User: What is the target, and where does the binder sit?

Expert: It is a methyltransferase small domain-containing protein from a Euryarchaeota archaeon, possibly just one domain. The site spans a charged helix, a neighbouring strand and the loop between them.

User: The target sequence is: MVFDLCAGNGILGLGALKIGSSSVVLVETDPERSRCSARNAEKMSEKVREIDTTWRQLGTHPVIQEIDEGSVIVATCHIDGPAVWTMNEAVVLMNPPFGTVIKGSDRAPIKAACAMKPRMIEIMHSRHATHLKSLVESGGYLVERRFNAEFDLPRQAEHHVSERSHTDVSVWRCVPQRSML

The starting antibody Fv is: VH: DVQLQESGPSLVKPSQTLSLTCSVTGDSVNSRSWSWIRKFPGNRLEYMGYVFNSRDIFYNPSLKSRISITRDTSKNQYYLDLNSVTTEDTATYYCANRSLGYWGQGTLVTVSA VL: DIVLTQSPATLSVTPGNSVSLSCRASQSVDDDLHWYQQKSHESPRLLIKYASIRLSGIPSRFSGSGSGTDFTLSINSVETEDFGMYFCQQRYTDPRTFGGGTKLEIK

The two are predicted to dock like this:
Amino acid sequence: MVFDLCAGNGILGLGALKIGSSSVVLVETDPERSRCSARNAEKMSEKVREIDTTWRQLGTHPVIQEIDEGSVIVATCHIDGPAVWTMNEAVVLMNPPFGTVIKGSDRAPIKAACAMKPRMIEIMHSRHATHLKSLVESGGYLVERRFNAEFDLPRQAEHHVSERSHTDVSVWRCVPQRSML
Amino acid sequence: DVQLQESGPSLVKPSQTLSLTCSVTGDSVNSRSWSWIRKFPGNRLEYMGYVFNSRDIFYNPSLKSRISITRDTSKNQYYLDLNSVTTEDTATYYCANRSLGYWGQGTLVTVSA
Amino acid sequence: DIVLTQSPATLSVTPGNSVSLSCRASQSVDDDLHWYQQKSHESPRLLIKYASIRLSGIPSRFSGSGSGTDFTLSINSVETEDFGMYFCQQRYTDPRTFGGGTKLEIK
């Protein structure tokens, strides 16, 4: 199961579904971006559900607890604190907008991801986002690997988009501190 | 599988409120957005609106002062209320999910004195 | 409101022949155009979503194409169970709107 926190249009979570993840949960606070992600999910799956819940209740929602293979769940909710639930078998993906980060706007989603206690967190961020290491360490995670991201943008990537994707973004793979033993 | 079933009166007098119920089985009414659609004599379809939650509701502007769509999670049902009906509201009414992949069988409502 | 104009209004065809149904939008709806079949005394059935994506369980003789304002539903080798009404619908902007329909009937 993959959670895409700050999902936006859903590209990361839906990409994970396309390459073989069993199911995906897209979490987005903005209703318009959440509807965009649901529309994109409908192009890839016939098992799309939109749920009405809060961040505090999301992990215990019956639709999440009994999620079917190939499902996409779209949750429009604000991540307003650490999760009070866990998803130890989950992978968390994140692409917080680093060009619009104001007063640590990426801190709450990253802290929430660590509180879920997933088996892995992958954060797409600026290659110069040095605050990420200490932030995930405070949540019990280590940066295992960092590498440049490659984006495969459908139909619009035919001309120039791929060159900018190679230089501006890194993937920060984070694992539980105990998994190093 | 998801199944939808409309229920309510088949005959309503002008100026009254048309009230219909959609019963949902195979899914929670809380887990999707739900719609009402109607088909007039002559095969014209009209999207009436949807409900998801208190902040994500849509009503067709042609009906906005007359329409209400609500839900009851304890009964796993959602509802259509259409106020002040006229004979021009005679149609077959369908419940459906927001993507319109699941439809009820439809119920004909005639508005006549 | 976005007006969807379907043509022809009625299409008479002999089973085994192929047909194309047209839907024209009054303004661009990108790919947010969907096709439904409705047979007599039945509910509408979604055939094609997002202009060209056929739902599972829909026969491969159905296909959709187009973007922007001009859309086509194609049925290759029409079968007797295909007769009925066909509607296009846009979901690009609210209110969502339907076309007036094309009746596919036996010649």

How should I read the answers?

Expert: Every structure and outcome here is a computed prediction, with no laboratory measurement behind it. H: and L: mark the binder's heavy and light chains, and target residues have no prefix. Numbering runs sequentially along each chain, without an antibody scheme. Each mutant is built on, and compared with, the best design so far.

User: Is H:D56N+H:S99D an upgrade?

Expert: No, a predicted downgrade. H:D56 in CDR-H2 forms a salt bridge with R35, while H:S99 in CDR-H3 grazes E42. The mutant has no reliable pose. Neutralizing the first position and putting an acid near E42 could both hurt, but their effects cannot be separated.

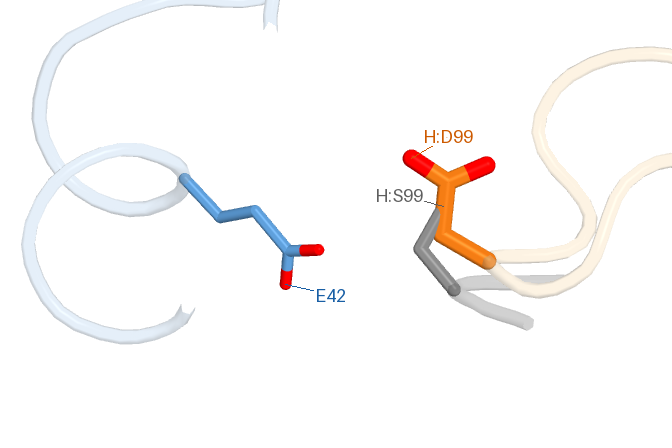
H:S99D near E42, with the old side chain gray, the new one orange and target residues blue. Throughout, dashed lines are the polar contacts of just the one model drawn; only those that persist from model to model count as bonds in the text.

User: Does H:R98Y improve binding to the target?

Expert: No, the model gives a regression. H:R98 in CDR-H3 pairs with E50, although it lies near the like-charged R35. With tyrosine the placement becomes uncertain. In this setting, the salt bridge may be worth more than relief from that repulsion.

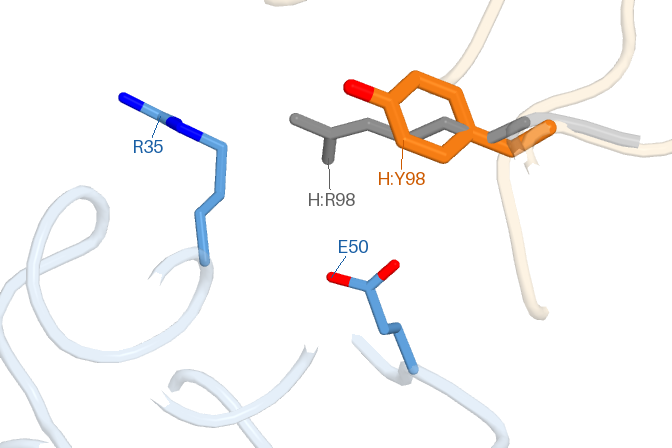
H:R98Y with target residues R35 and E50.

User: True or false: L:D31V would boost affinity.

Expert: False; predicted affinity goes down. L:D31 in CDR-L1 makes a salt bridge with K43 on the helix. Valine cannot pair with a charge, which plausibly explains why no dependable pose emerges.

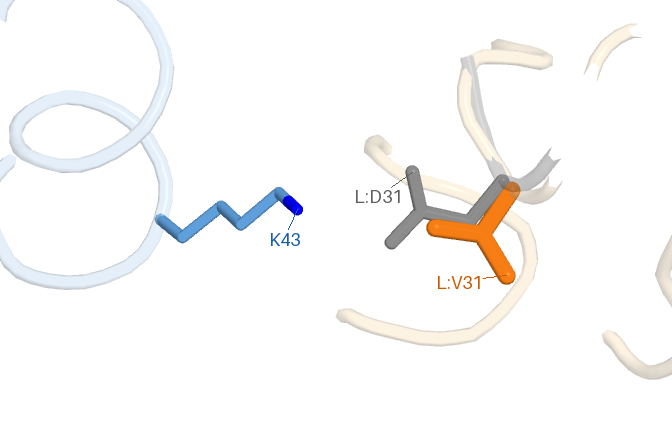
L:D31V beside K43, overlaid on the earlier design's pose.

User: Tag L:I53L as better, worse or tie.

Expert: Worse, by prediction. L:I53 in CDR-L2 rests against K43, and the leucine mutant cannot be placed with confidence. Both side chains are hydrophobic and equal in size, so branching may matter, but the contacts do not settle it.

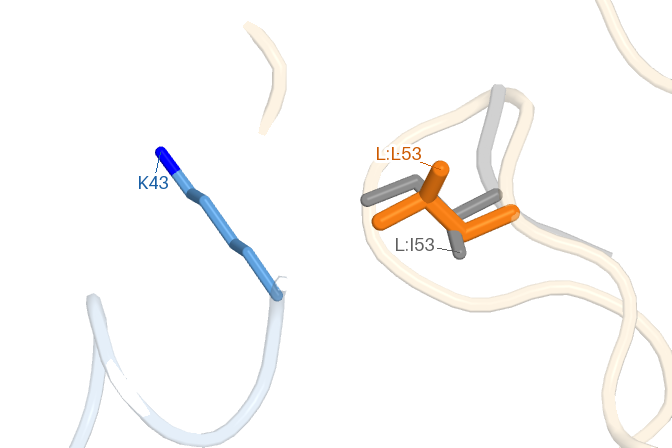
L:I53L next to K43.

User: Is H:S31N+H:N53Y an upgrade?

Expert: No, a modelled downgrade. H:S31 in CDR-H1 brushes R49, E50, I51 and V63, and H:N53 in CDR-H2 packs against D52. The mutant's pose is unresolved. Tyrosine may crowd the strand, though this pair cannot show which substitution is responsible.

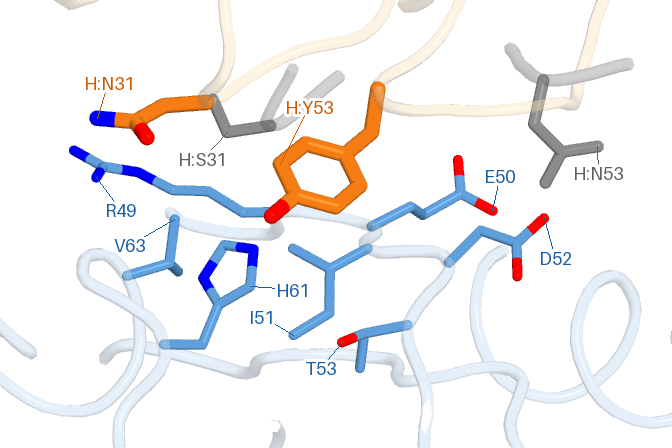
H:S31N+H:N53Y along R49, E50, I51 and D52.

User: Does H:R32Y+H:S33T improve binding?

Expert: Yes, a predicted improvement, and it becomes the best design so far. In CDR-H1, H:R32 hydrogen-bonds to the V48 backbone but puts its positive charge near R49. H:Y32 gives up that bond, packs against R49 and keeps the backbone-to-backbone hydrogen bond with E50. H:T33 hydrogen-bonds to E50, where serine has no lasting contact, and H:S31 now also packs on R49. Less repulsion and the new bond probably help, in unknown shares.

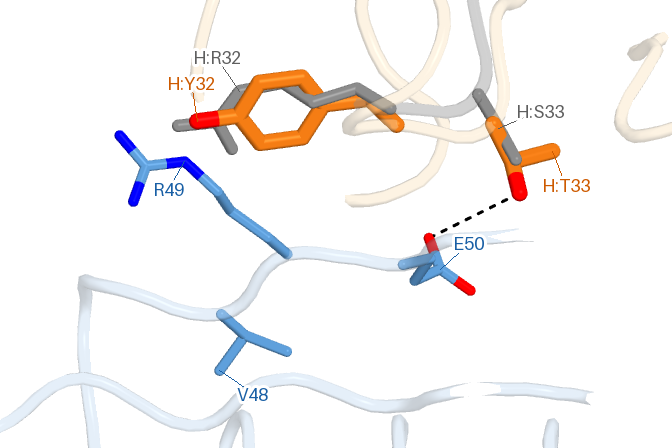
H:R32Y+H:S33T with V48, R49 and E50.

User: True or false: H:Y50E+L:K49R would boost affinity.

Expert: False; computed affinity falls sharply. H:Y50 in CDR-H2 lightly touches R35, and the framework residue L:K49 hydrogen-bonds to the backbones of E42 and S45. Glutamate might seem a natural partner for R35, but the mutant has no trustworthy pose. Losing the ring or replacing lysine's compact tip could each be responsible.

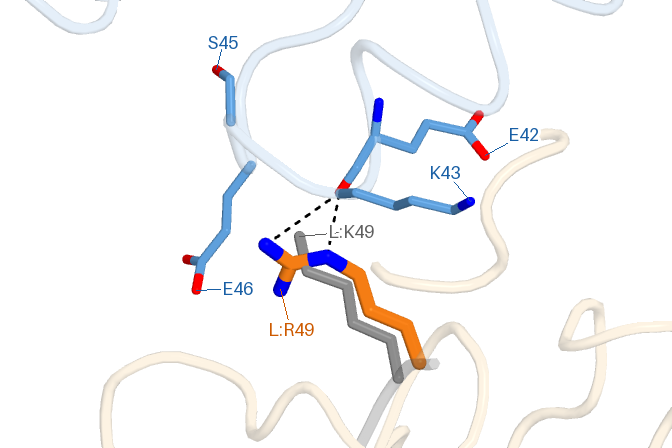
L:K49R with E42, K43, S45 and E46.

User: Tag H:D56Y as better, worse or tie.

Expert: Worse in the model. The salt bridge from H:D56 to R35 gives way to tyrosine packing on P31. Aromatic rings often suit proline, but here that contact apparently does not repay the lost charge pair.

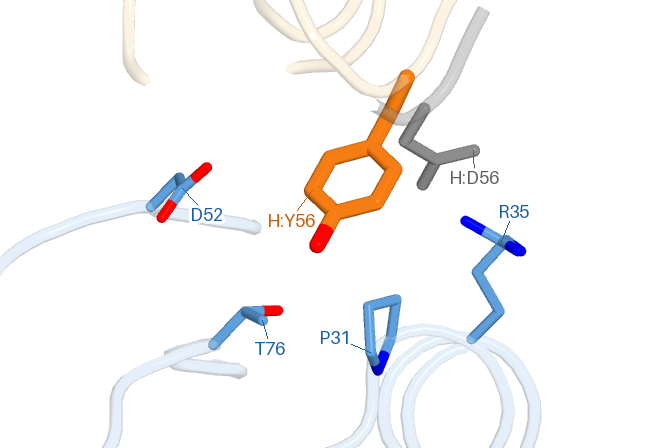
H:D56Y with P31, R35, D52 and T76.

User: Is H:S31T+H:G101R an upgrade?

Expert: No, more of a predicted sidegrade, so neither substitution is kept. H:T31 repeats serine's packing on R49 and its backbone hydrogen bond with E50. In CDR-H3, H:R101 adds a salt bridge to E46 where glycine has no steady contact. Immobilizing a long, well-hydrated side chain may cost about what that bridge earns.

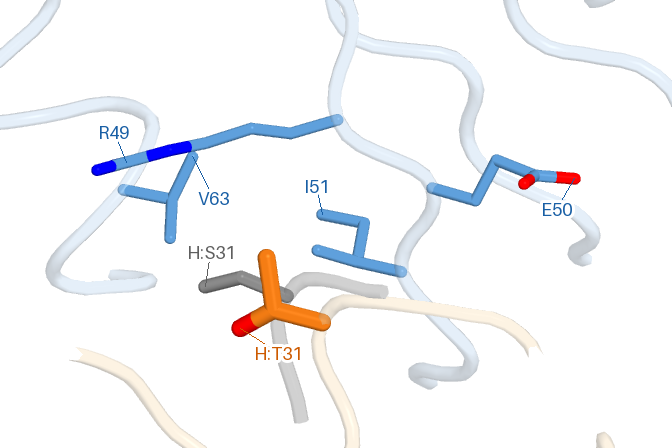
H:S31T with R49, E50, I51 and V63.

User: Does H:S31N+H:R98Y improve binding?

Expert: Yes, a computed improvement, and both substitutions carry forward. H:N31 preserves serine's contacts with R49 and E50. H:Y98 trades the E50 salt bridge for packing along R35, R39 and E42, plus a hydrogen bond to R39. H:T33 gains packing and a hydrogen bond with R35, and H:R55 meets P31. Meanwhile L:K49 loses its bond to S45, and L:Y50 lets go of E42.

H:R98Y alone is unfavorable in the starting design. Perhaps H:T33 now satisfies E50, freeing position H:98 to face the helix, but H:N31 may also contribute.

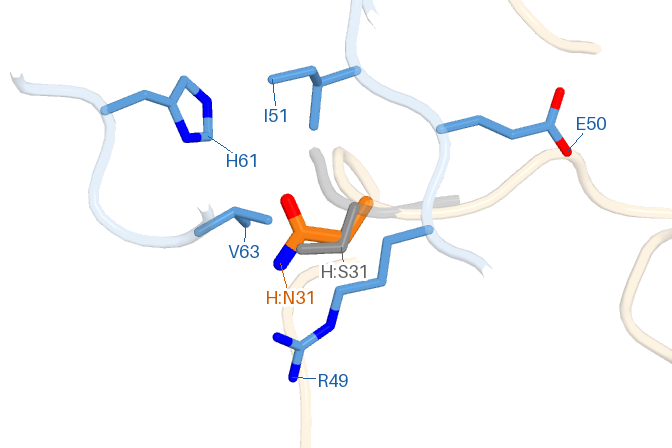
H:S31N with R49, E50, I51, H61 and V63.

User: True or false: H:Y98R+L:R91S would boost affinity.

Expert: False; predicted affinity stays level, and the best design so far stands. L:R91 in CDR-L3 forms a salt bridge with E42 and contacts R39 despite their like charges, whereas serine makes no stable contact. H:R98 replaces tyrosine's helix packing with salt bridges to E42 and E50, seemingly taking over part of the job of L:R91. L:D31 and L:Y50 gain contacts with R39, and H:N31 with I51, while H:T33 leaves R35 and H:R55 leaves P31. The exchanges appear to cancel.

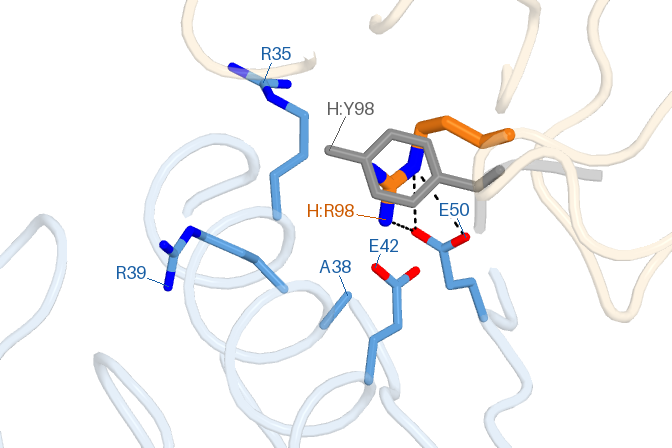
H:Y98R with R35, R39, E42 and E50.

User: Tag H:F52Y+H:N53K as better, worse or tie.

Expert: Much worse, by prediction. In CDR-H2, H:F52 lies against E50, I51, D52 and T76, and H:N53 hydrogen-bonds to D52. Lysine could in principle pair with D52, yet no convincing pose forms. The added hydroxyl or the longer side chain may not fit against the strand.

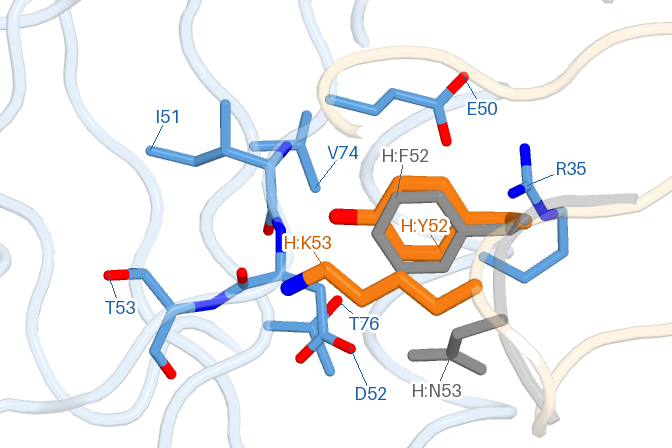
H:F52Y+H:N53K with E50, I51, D52 and T76, overlaid on the earlier design's pose.

User: Is H:N31Y+L:K49T an upgrade?

Expert: No, a large predicted downgrade. H:N31 packs on R49 and shares a backbone hydrogen bond with E50, while L:K49 bonds to the E42 backbone. The mutant's placement is uncertain. Tyrosine may be too bulky where serine, threonine and asparagine fit, or threonine at L:49 may be too short to reach E42.

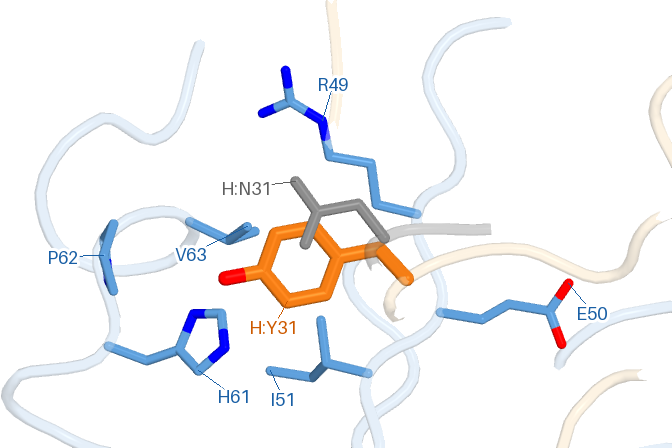
H:N31Y with R49, E50, I51 and V63, overlaid on the earlier design's pose.

User: Does H:D56Y improve binding in the current design?

Expert: No, the model shows a steep regression. Tyrosine again removes the salt bridge with R35, and this time no reliable pose remains. That strengthens the inference that R35 needs an acidic partner here.

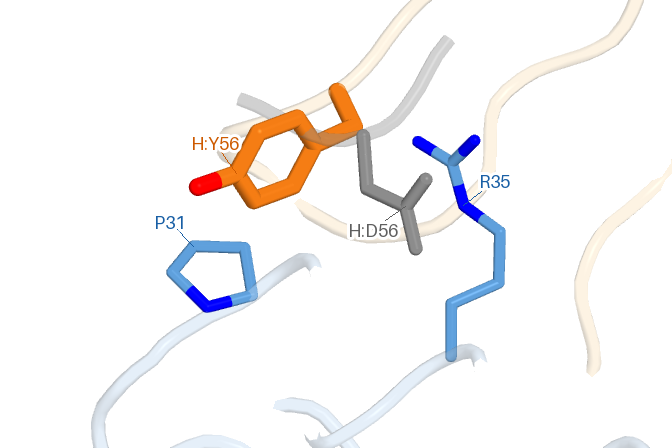
H:D56Y with P31 and R35.

User: True or false: H:Y98L would boost affinity.

Expert: False; expected affinity drops a long way. H:Y98 lies across R35, R39 and E42 and hydrogen-bonds to R39, while the leucine mutant has no dependable pose. Hydrophobic bulk alone seems insufficient: tyrosine and arginine both offer long reach, a flat group and hydrogen bonding, which leucine lacks.

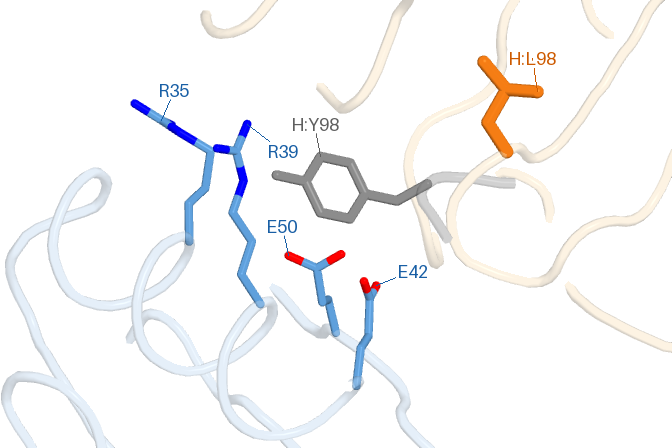
H:Y98L with R35, R39, E42 and E50.

User: Tag H:N30S as better, worse or tie.

Expert: Better, by prediction, and it is kept. Asparagine and serine at this CDR-H1 position both only skim E50 and I51, so the contacts do not explain the gain. An effect on the loop's shape is possible.

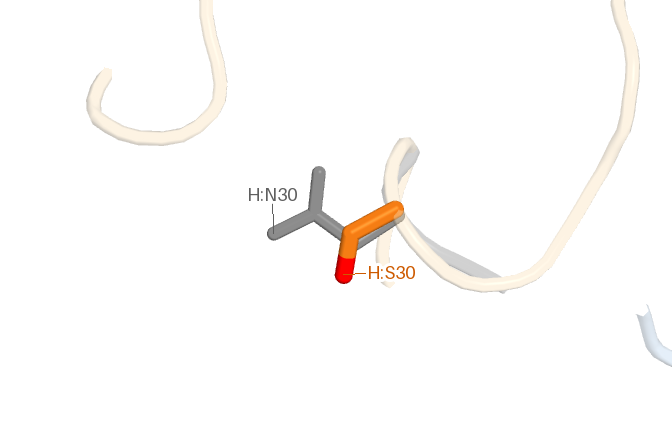
H:N30S, with no target residue close enough to be drawn.

User: Which design comes out best overall?

Expert: The one carrying H:N30S+H:S31N+H:R32Y+H:S33T+H:R98Y. It is predicted to be far better than the start, with a confidently modelled interface.

Its sequence is: VH: DVQLQESGPSLVKPSQTLSLTCSVTGDSVSNYTWSWIRKFPGNRLEYMGYVFNSRDIFYNPSLKSRISITRDTSKNQYYLDLNSVTTEDTATYYCANYSLGYWGQGTLVTVSA VL: DIVLTQSPATLSVTPGNSVSLSCRASQSVDDDLHWYQQKSHESPRLLIKYASIRLSGIPSRFSGSGSGTDFTLSINSVETEDFGMYFCQQRYTDPRTFGGGTKLEIK

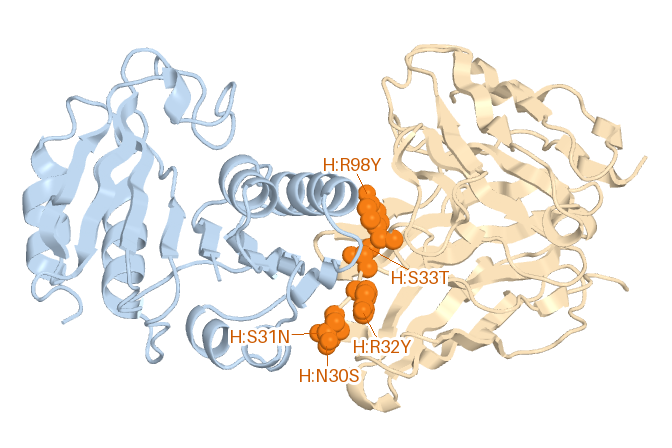
The final complex, with the target pale blue, the binder pale orange and side chains that differ from the start as orange spheres.

User: What does this target want from a binder?

Expert: Along the strand, the predictions favor a CDR-H1 that hydrogen-bonds to the E50 backbone, with serine at H:30, a small polar residue at H:31, tyrosine at H:32 against R49 and threonine at H:33 between E50 and R35. H:D27 pairs with R49, while H:F52 and H:N53 cover the stretch to D52.

Along the helix, they favor complementary charges: H:D56 for R35, L:D31 for K43, L:D32 for R39 and L:R91 for E42. Tyrosine suits H:98 alongside the remodelled CDR-H1, and arginine does about as well when L:91 is serine. L:K49 holds the E42 backbone, and L:S56 holds E46 in the loop.

They disfavor removing the acid at H:56 or L:31, and leucine at H:98 or L:53. Larger residues at H:52 and H:53, tyrosine at H:31, and replacements for H:Y50 or L:K49 also look risky, though that evidence comes only from paired substitutions. An extra salt bridge does not guarantee a predicted gain, and a substitution's value can depend on the residues around it.